# Mutations in a nanobody designed against a phage P1-related protein

Target, a bacterial phage P1-related protein: MATNMADNNWLPPIMPCADLNDWQRYEDILYKVYLDDLFHNPPKYLGMVVKTKYHPPYKNKAYSFWHLTHEGKIEDQRTPDLRRCERLCWVKPIINHHQDLMCWVRPDKNNRHYIWHKNEKYLIVLQPIKDFYLLVTAYQISEVWRAERYTQEAERYA

Starting nanobody, numbered sequentially along the chain: QVQLVESGGGSVQAGGSLRLSCVASGDAHRIVTNGWFRQAPGKEREGVAALIRRPGITYYADSVKGRFTVSLDNAKNTVYLQMNSLKPEDTALYYCAAVLGVALLWTNPELYAYWGQGTQVTVSA

The predicted pose of the binder on its target:
């Protein structure tokens, strides 16, 4: 079923930066997308709102924004991840269309939910909280072997 | 592989209105930024308006602010330029342009990969 639906007419285009010399303004545009998609009009998963983490903010932008667009854990040492930046606009649509995608709960004590867009190799990880889900991470898997492992995991725990 | 076709140009008296259309075909769904440019005889091509489709941010040249409005009909892959309160200095060949990325220096024609053929707008006194 999911493999037959390779056309993803609900996925918006990726948003590369066309003029790399204006990176700060590009980050600001991405933050507006983040606020629109994940804060003001958040997606739903299994009937419950998916929320992001604001604290601690860095340069007046939410913690989750930096996690979703950059590599690294220390804020002043993070580096932009261009592939994450370009695909930030995918997070909400993918969560909202989870019923059309491979989804599973990893059998561990964290009860995390995984949403896997196989064709685009895009992974979203959600943490259940009392009355909502917390967005833990979202990004494209670059290595073919890691992507195949997620497909196998999805099939195993589906 | 985007093709752009403008229409809606014509002649109008000062104070009048025109709506330009730009129909995109091919890989039109991949467009991220649309731009409108114009070139009057003897002048350089100048940016008029731009739309970054997501999150829907528009930009306008100071000379047209408040008079021109850019909009998108995503279902028809069509971008519009509504031009109100037209002045003789708005007379020009108008072009639509597109690029598959965020073009924050929106007045720079070199950032746009796809261009239409142009449609003439003539405003008489």
């Amino acid at each position: 079923m999911a493999t037959n639906m390779a056309d993803n007419n609900w996925l918006p285009p990726i948003m590369p930066c066309a003029d790399l010399n204006d990176w700060q303004r590009y980050e600001d545009i991405l933050y507006k997308v983040y606020l629109d998609d994940l804060f003001h009009n958040p997606p739903k998963y299994l009937g419950m709102v998916v929320k992001t983490k604001y604290h601690p903010p860095y340069k007046n932008k939410a913690y989750s924004f930096w996690h979703l667009t950059h590599e690294g854990k220390i804020e002043d040492q993070r580096t932009p991840d261009l592939r994450r930046c370009e695909r930030l606009c995918w997070v909400k649509p993918i969560i909202n269309h989870h019923q059309d995608l491979m989804c599973w709960v990893r059998p561990d004590k964290n009860n995390r939910h995984y949403i896997w867009h196989k064709n685009e190799k895009y992974l979203i990880v959600l943490q259940p909280i009392k009355d909502f889900y917390l967005l833990v991470t979202a990004y494209q898997i670059s290595e073919v072997w890691r992507a195949e492992r997620y497909t196998q995991e999805a099939e195993r725990y589906a | 592989q985007v093709q752009l076709v403008e229409s809606g140009g014509g002649s109008v008296q000062a104070g009048g209105s025109l709506r330009l259309s730009c129909v995109a075909s091919g890989d039109a769904h991949r467009i991220v930024t649309n731009g409108w440019f114009r070139q009057a005889p003897g002048k350089e091509r100048e940016g008029v308006a731009a739309l970054i489709r997501r999150p829907g941010i528009t930009y306008y040249a100071d000379s047209v602010k408040g008079r021109f409005t850019v909009s998108l009909d995503n279902a028809k892959n069509t971008v519009y330029l509504q031009m109100n309160s037209l002045k003789p200095e708005d007379t020009a060949l108008y072009y639509c342009a597109a690029v598959l990325g965020v073009a924050l220096l929106w007045t720079n024609p070199e950032l746009y990969a796809y261009w239409g053929q142009g449609t003439q707008v003539t405003v008489s006194a």

All structures and outcomes below were predicted by computation and have not been checked by experiment.

## Aspartate in place of Gly101

With aspartate in place of Gly101 in CDR3, the nanobody was predicted to bind more weakly than the starting sequence, which remained the working design. Aspartate packed against the target's Pro16 and Ala18, which glycine had only grazed, but the binder's Val32 and Leu111 lost their contacts with target Met15 and Asp19. A carboxylate may have been poorly suited to this nonpolar stretch of loop.

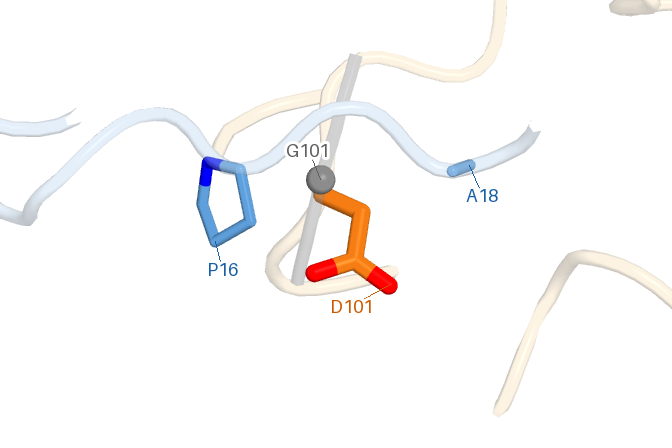
Aspartate in place of Gly101 near Pro16 and Ala18, with the old side chain gray, the new one orange and target residues blue. In every panel, a dashed line is a polar contact in that particular model; some don't hold up in repeat predictions, and the text doesn't count them.

## Arginine in place of Tyr59

Arginine in place of Tyr59 in CDR2 scored below the working design and was dropped. Tyrosine had lightly brushed the target's Arg25 and Ile29, whereas arginine made no lasting contact, plausibly because Arg25 repelled a second positive charge.

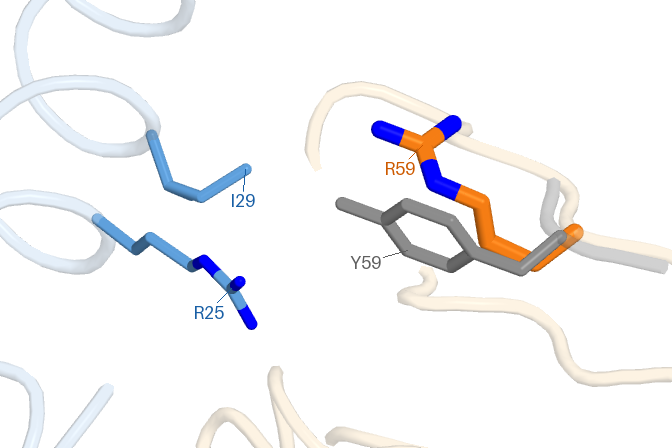
Arginine in place of Tyr59, with target Arg25 and Ile29.

## Isoleucine in place of Pro55, tyrosine in place of Leu111

The modelled interface deteriorated sharply with isoleucine in place of Pro55 in CDR2 and tyrosine in place of Leu111 in CDR3. Proline had rested on the target's helical Lys32 and Val33, and leucine on its Asp19. Either larger side chain might have crowded its site, but the variant could not be placed reliably on the target. Neither mutation was kept.

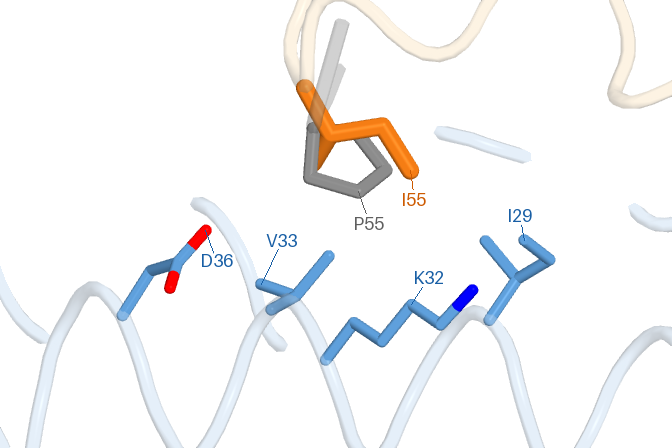
Isoleucine in place of Pro55, with target Ile29, Lys32, Val33 and Asp36.

## Isoleucine in place of Val102

Isoleucine in place of Val102 in CDR3 left predicted binding essentially unchanged, and valine stayed. Both residues packed on the target's Met15 and Tyr26 and formed backbone-to-backbone hydrogen bonds with its Pro16 and Ala18. Isoleucine also reached target Ile29, and the binder's Leu104 gained packing, but losses at binder Val32 and Ile57 may have offset this.

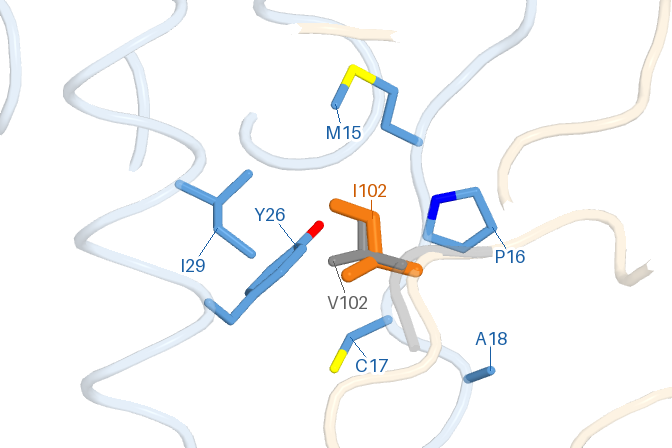
Isoleucine in place of Val102, with target Met15, Pro16, Ala18, Tyr26 and Ile29.

## Phenylalanine in place of His29, glutamine in place of Arg54

Together, phenylalanine in place of His29 in CDR1 and glutamine in place of Arg54 in CDR2 were predicted to weaken binding and were discarded. Either ring at position 29 only skimmed the target's Pro13. Arginine had formed a salt bridge with target Asp37 and packed on Met15 and Cys89, while the shorter, neutral glutamine retained only Met15. That loss was a plausible cause, although it was not isolated.

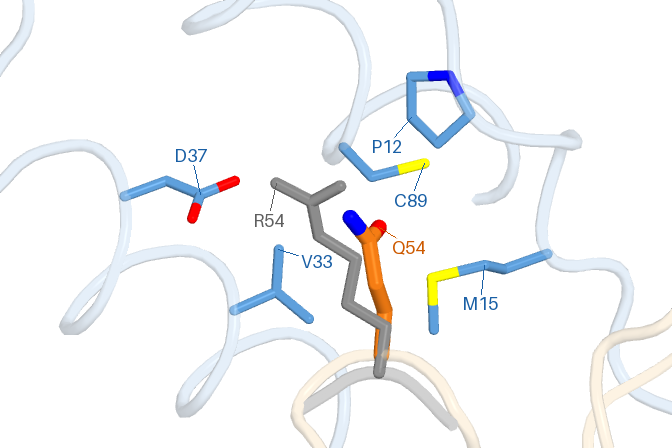
Glutamine in place of Arg54, with target Met15, Asp37 and Cys89.

## Tyrosine in place of Ile52

Tyrosine in place of Ile52 in CDR2 was predicted to strengthen binding, and this variant became the working design. Isoleucine had scarcely reached the target's Ile29; the longer aromatic side chain packed on both Ile29 and Arg25, probably filling a gap beside the helix. The binder's Tyr59, Leu104 and Leu105 also gained packing, on target Arg25, Asp19 and Asn21 respectively, although binder Val32 lost target Met15.

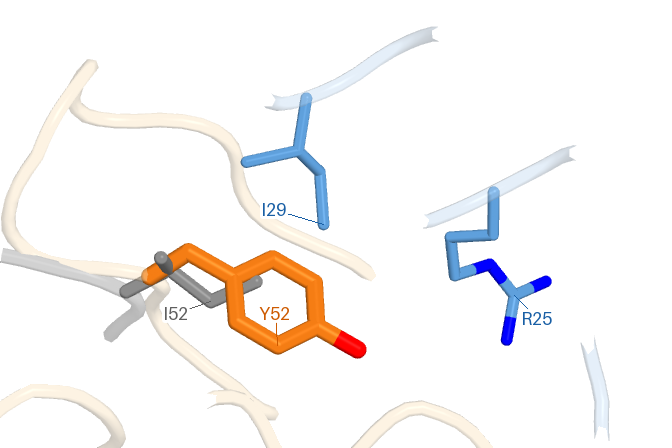
Tyrosine in place of Ile52, with target Arg25 and Ile29.

## Asparagine in place of Arg54, arginine in place of Ala103

A variant with asparagine in place of Arg54 in CDR2 and arginine in place of Ala103 in CDR3 scored far below the working design and was set aside. No dependable binding geometry emerged. Asparagine may have been too short to preserve Arg54's contacts with target Met15, Asp37 and Cys89, or arginine too bulky where alanine had just met target Ala18 and Asp19.

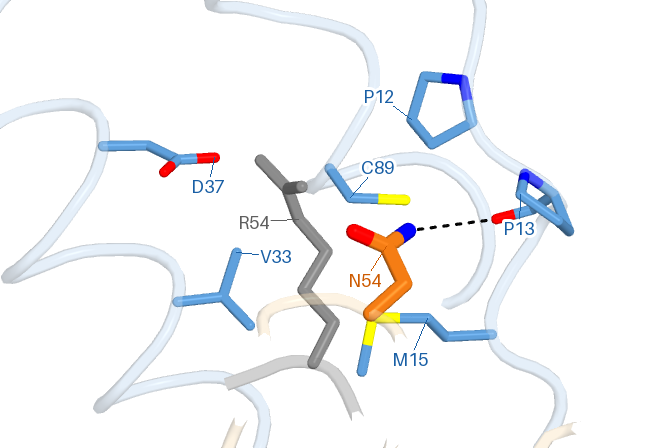
Asparagine in place of Arg54, with target Met15, Val33, Asp37 and Cys89.

## Glutamate in place of Tyr59

The modelled interface improved with glutamate in place of Tyr59 in CDR2, and the mutation was carried forward. Glutamate preserved tyrosine's packing on the target's Arg25 and added a salt bridge to it. Given the earlier decline with arginine here, charge complementarity was the likely explanation.

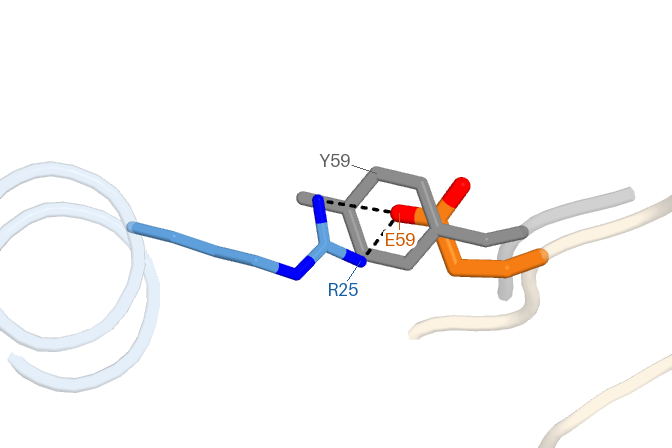
Glutamate in place of Tyr59, with target Arg25.

## Phenylalanine in place of Leu105

Phenylalanine in place of Leu105 in CDR3 scored about level with the working design and was not adopted. The backbone hydrogen bond to the target's Asp19 persisted, and the ring packed on its Asn21. Extra hydrophobic surface apparently offered little against this polar loop.

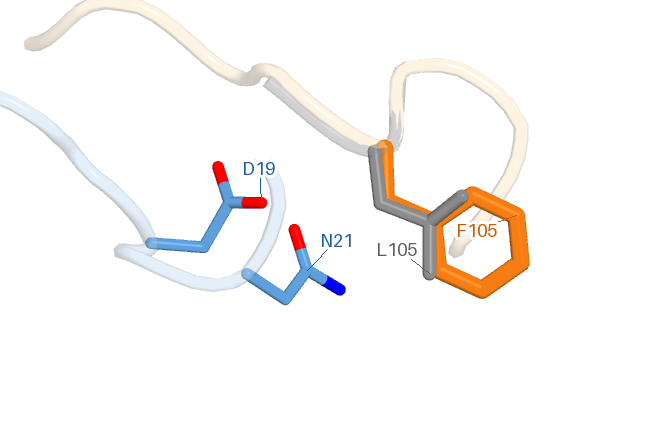
Phenylalanine in place of Leu105, with target Asp19 and Asn21.

## Methionine in place of Val102, leucine in place of Ala103

Methionine in place of Val102 and leucine in place of Ala103, both in CDR3, were expected to hurt binding considerably and were dropped. Methionine kept valine's contacts and added packing on the target's Pro16 and Ile29. Leucine settled on target Asp19, which alanine had hardly reached, while the binder's Leu111 lost that contact. These mostly enlarged contacts did not explain the decline.

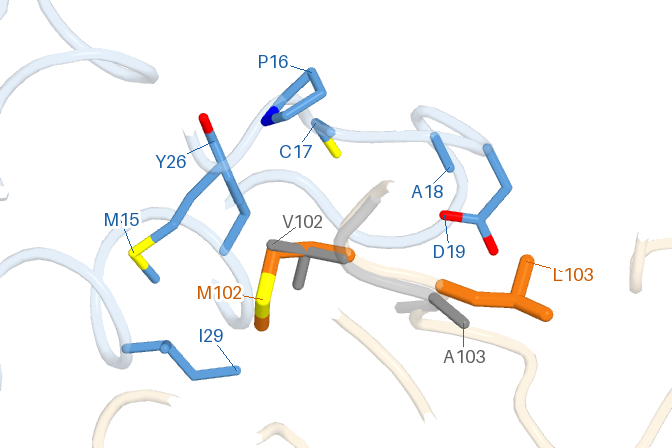
Methionine in place of Val102 and leucine in place of Ala103, with target Met15, Pro16, Asp19, Tyr26 and Ile29.

## Alanine in place of Pro55, aspartate in place of Leu105

With alanine in place of Pro55 in CDR2 and aspartate in place of Leu105 in CDR3, the nanobody was predicted to bind more tightly, and both entered the working design. Alanine still packed on the target's Lys32 and gained a backbone hydrogen bond to it, while binder Arg54 took over proline's contact with target Val33. Aspartate kept the backbone hydrogen bond to target Asp19 and both packed on and hydrogen-bonded to Asn21. Either new polar contact could have contributed.

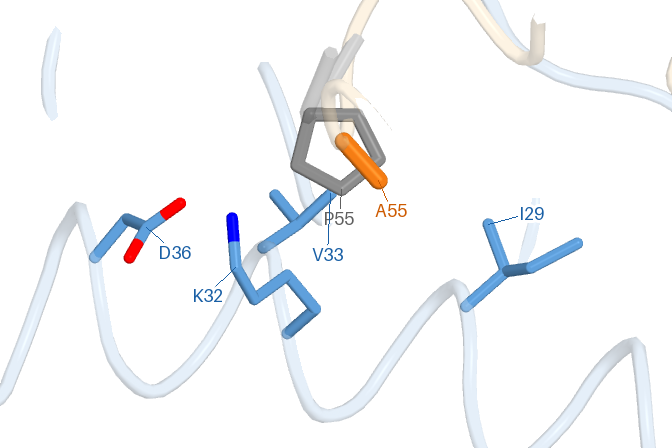
Alanine in place of Pro55, with target Lys32 and Val33.

## Tryptophan in place of Tyr52, leucine in place of Val102

Tryptophan in place of Tyr52 in CDR2, combined with leucine in place of Val102 in CDR3, was predicted to weaken binding greatly, and neither was retained. Both kept their predecessors' contacts, and binder Val32 gained target Pro13. However, the binder's Arg54 and Ala55 lost packing on target Val33 and Lys32, and its Leu104 lost a backbone hydrogen bond to target Arg25. The added bulk may have shifted the binder along the helix.

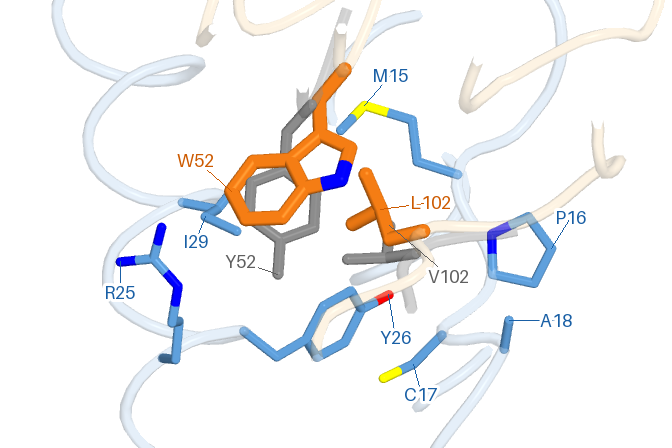
Tryptophan in place of Tyr52 and leucine in place of Val102, with target Met15, Arg25, Tyr26 and Ile29.

## Glycine in place of Ala55, tyrosine in place of Glu59

Two CDR2 mutations, glycine in place of Ala55 and tyrosine in place of Glu59, scored well below the working design and were discarded. Glycine held the backbone hydrogen bond to the target's Lys32 but, lacking a methyl group, no longer packed there. Tyrosine exchanged the salt bridge with target Arg25 for packing and a hydrogen bond. The lost charge pair probably mattered, and glycine may also have loosened the loop.

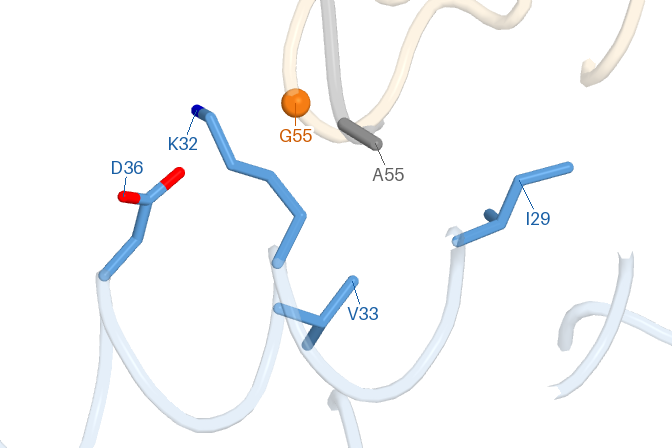
Glycine in place of Ala55, with target Lys32 and Val33.

## Proline in place of Ala55, tyrosine in place of Glu59

Proline in place of Ala55 and tyrosine in place of Glu59 restored two original CDR2 residues; the modelled interface deteriorated markedly, and the working design stood. Proline packed on the target's Lys32 and Val33 without the backbone hydrogen bond, and tyrosine packed on its Arg25 without the salt bridge. The binder's Tyr52, Arg54 and Asp105 also lost packing. Both variants that removed Glu59 thus declined, consistent with a useful charge pair.

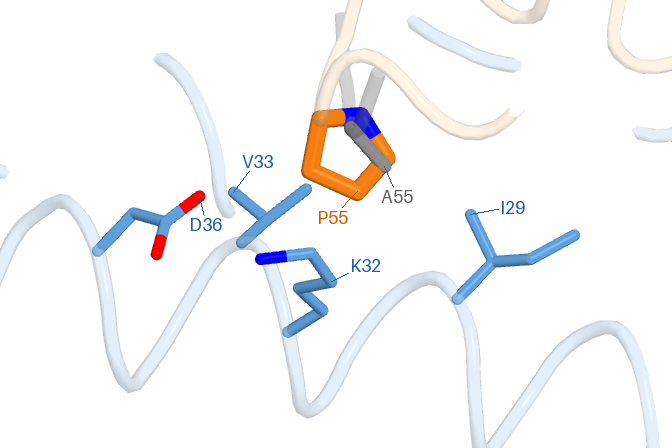
Proline in place of Ala55, with target Lys32 and Val33.

## Methionine in place of Arg30, tyrosine in place of Arg54

Methionine in place of Arg30 in CDR1 and tyrosine in place of Arg54 in CDR2 were together expected to help binding, and both were carried forward. Methionine packed on the target's Pro13, which arginine had only brushed. Tyrosine gave up the salt bridge but hydrogen-bonded to target Asp37 and the Cys89 backbone, packing on both and on Pro12, Met15 and Val33. A ring with a polar tip appeared to suit this largely nonpolar site, though the two mutations were not separated.

Nearby, the binder's Tyr52 gained a hydrogen bond to target Arg25, and its Val32 and Glu59 gained packing, while its Ala55 stopped packing on target Lys32.

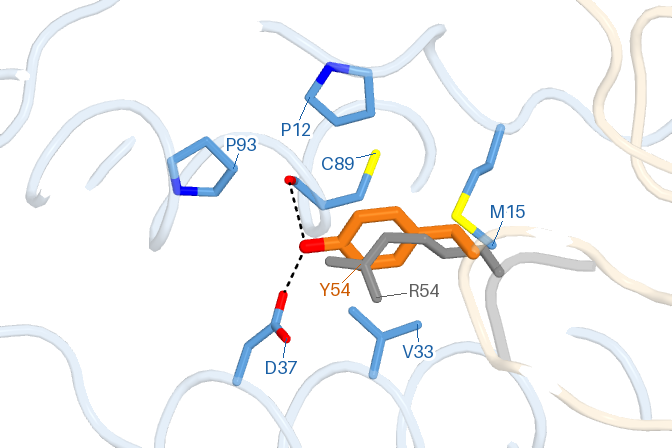
Tyrosine in place of Arg54, with target Pro12, Met15, Val33, Asp37 and Cys89.

## Phenylalanine in place of Met30, arginine in place of Leu104

The variant with phenylalanine in place of Met30 in CDR1 and arginine in place of Leu104 in CDR3 was predicted to bind much more weakly and was dropped. Its position on the target was uncertain. Methionine had contacted target Pro13, while leucine had nestled among target Asp19, Asp22, Arg25 and Tyr26, with backbone hydrogen bonds to Asp19 and Arg25. Arginine may have fitted poorly beside Arg25 despite the nearby acids, but phenylalanine could also have contributed.

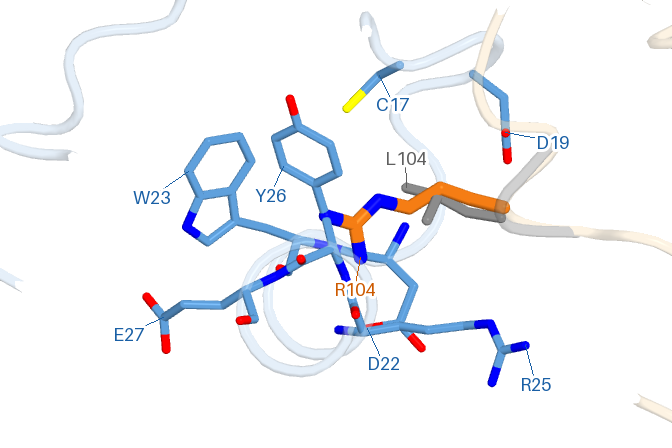
Arginine in place of Leu104, laid onto the earlier design's pose, with target Asp19, Asp22, Arg25 and Tyr26.

## Arginine in place of Tyr52, phenylalanine in place of Leu111

Arginine in place of Tyr52 in CDR2 and phenylalanine in place of Leu111 in CDR3 scored far below the working design and were not kept. Again, no reliable arrangement was found. Arginine would have put a positive charge where tyrosine had engaged the target's Arg25 and Ile29, and phenylalanine a rigid ring where leucine had met its Asp19. Either could have been responsible.

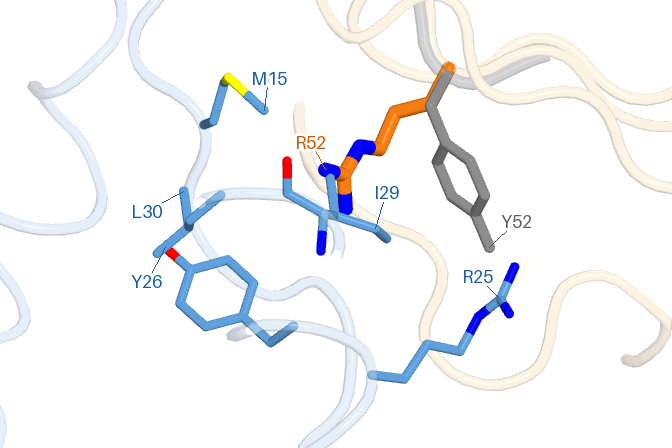
Arginine in place of Tyr52, laid onto the earlier design's pose, with target Arg25, Tyr26 and Ile29.

## The final design and what the predictions favored

The best design carried Met30, Tyr52, Tyr54, Ala55, Glu59 and Asp105. It scored far above the starting nanobody, and its interface was modelled with confidence.

Final sequence: QVQLVESGGGSVQAGGSLRLSCVASGDAHMIVTNGWFRQAPGKEREGVAALYRYAGITEYADSVKGRFTVSLDNAKNTVYLQMNSLKPEDTALYYCAAVLGVALDWTNPELYAYWGQGTQVTVSA

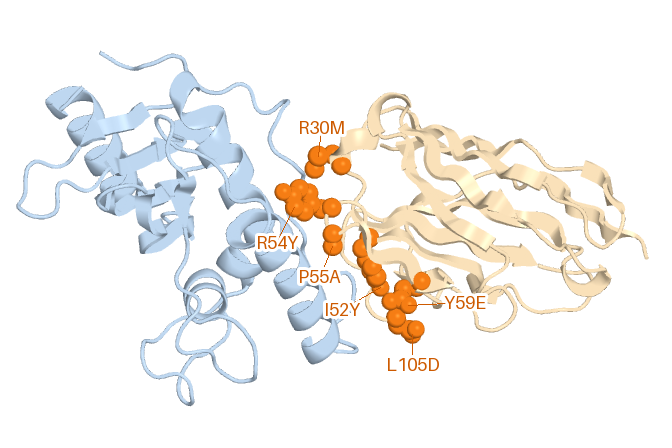
The final complex, with the target pale blue, the binder pale orange and side chains that differ from the start as orange spheres.

Along the target's Arg25–Asp37 helix, the predictions favored binder Tyr52 against Arg25 and Ile29 and an acidic residue at 59 paired with Arg25, the two gains traced to single mutations. As parts of paired mutations, they favored tyrosine at 54 reaching target Asp37 and Cys89, and alanine at 55 hydrogen-bonding through its backbone to target Lys32. Binder Ile57 added packing on the same helix.

Along the target's Pro12–Asp22 loop, the favored design placed nonpolar Met30 and Val32 against target Pro13, and polar Asp105 against target Asn21. Valine or isoleucine at binder position 102 covered target Met15 and Tyr26 while pairing with the loop's backbone, and leucines at 104 and 111 packed around target Asp19.

The predictions argued against arginine at binder position 59 and aspartate at 101. With less certainty, because the mutations came in pairs, they disfavored arginine at 52 or 104 near target Arg25, shorter amides at 54, tryptophan at 52, leucine or methionine at 102, large residues at 103 and aromatic rings at 111. Additional packing alone did not reliably improve predicted binding.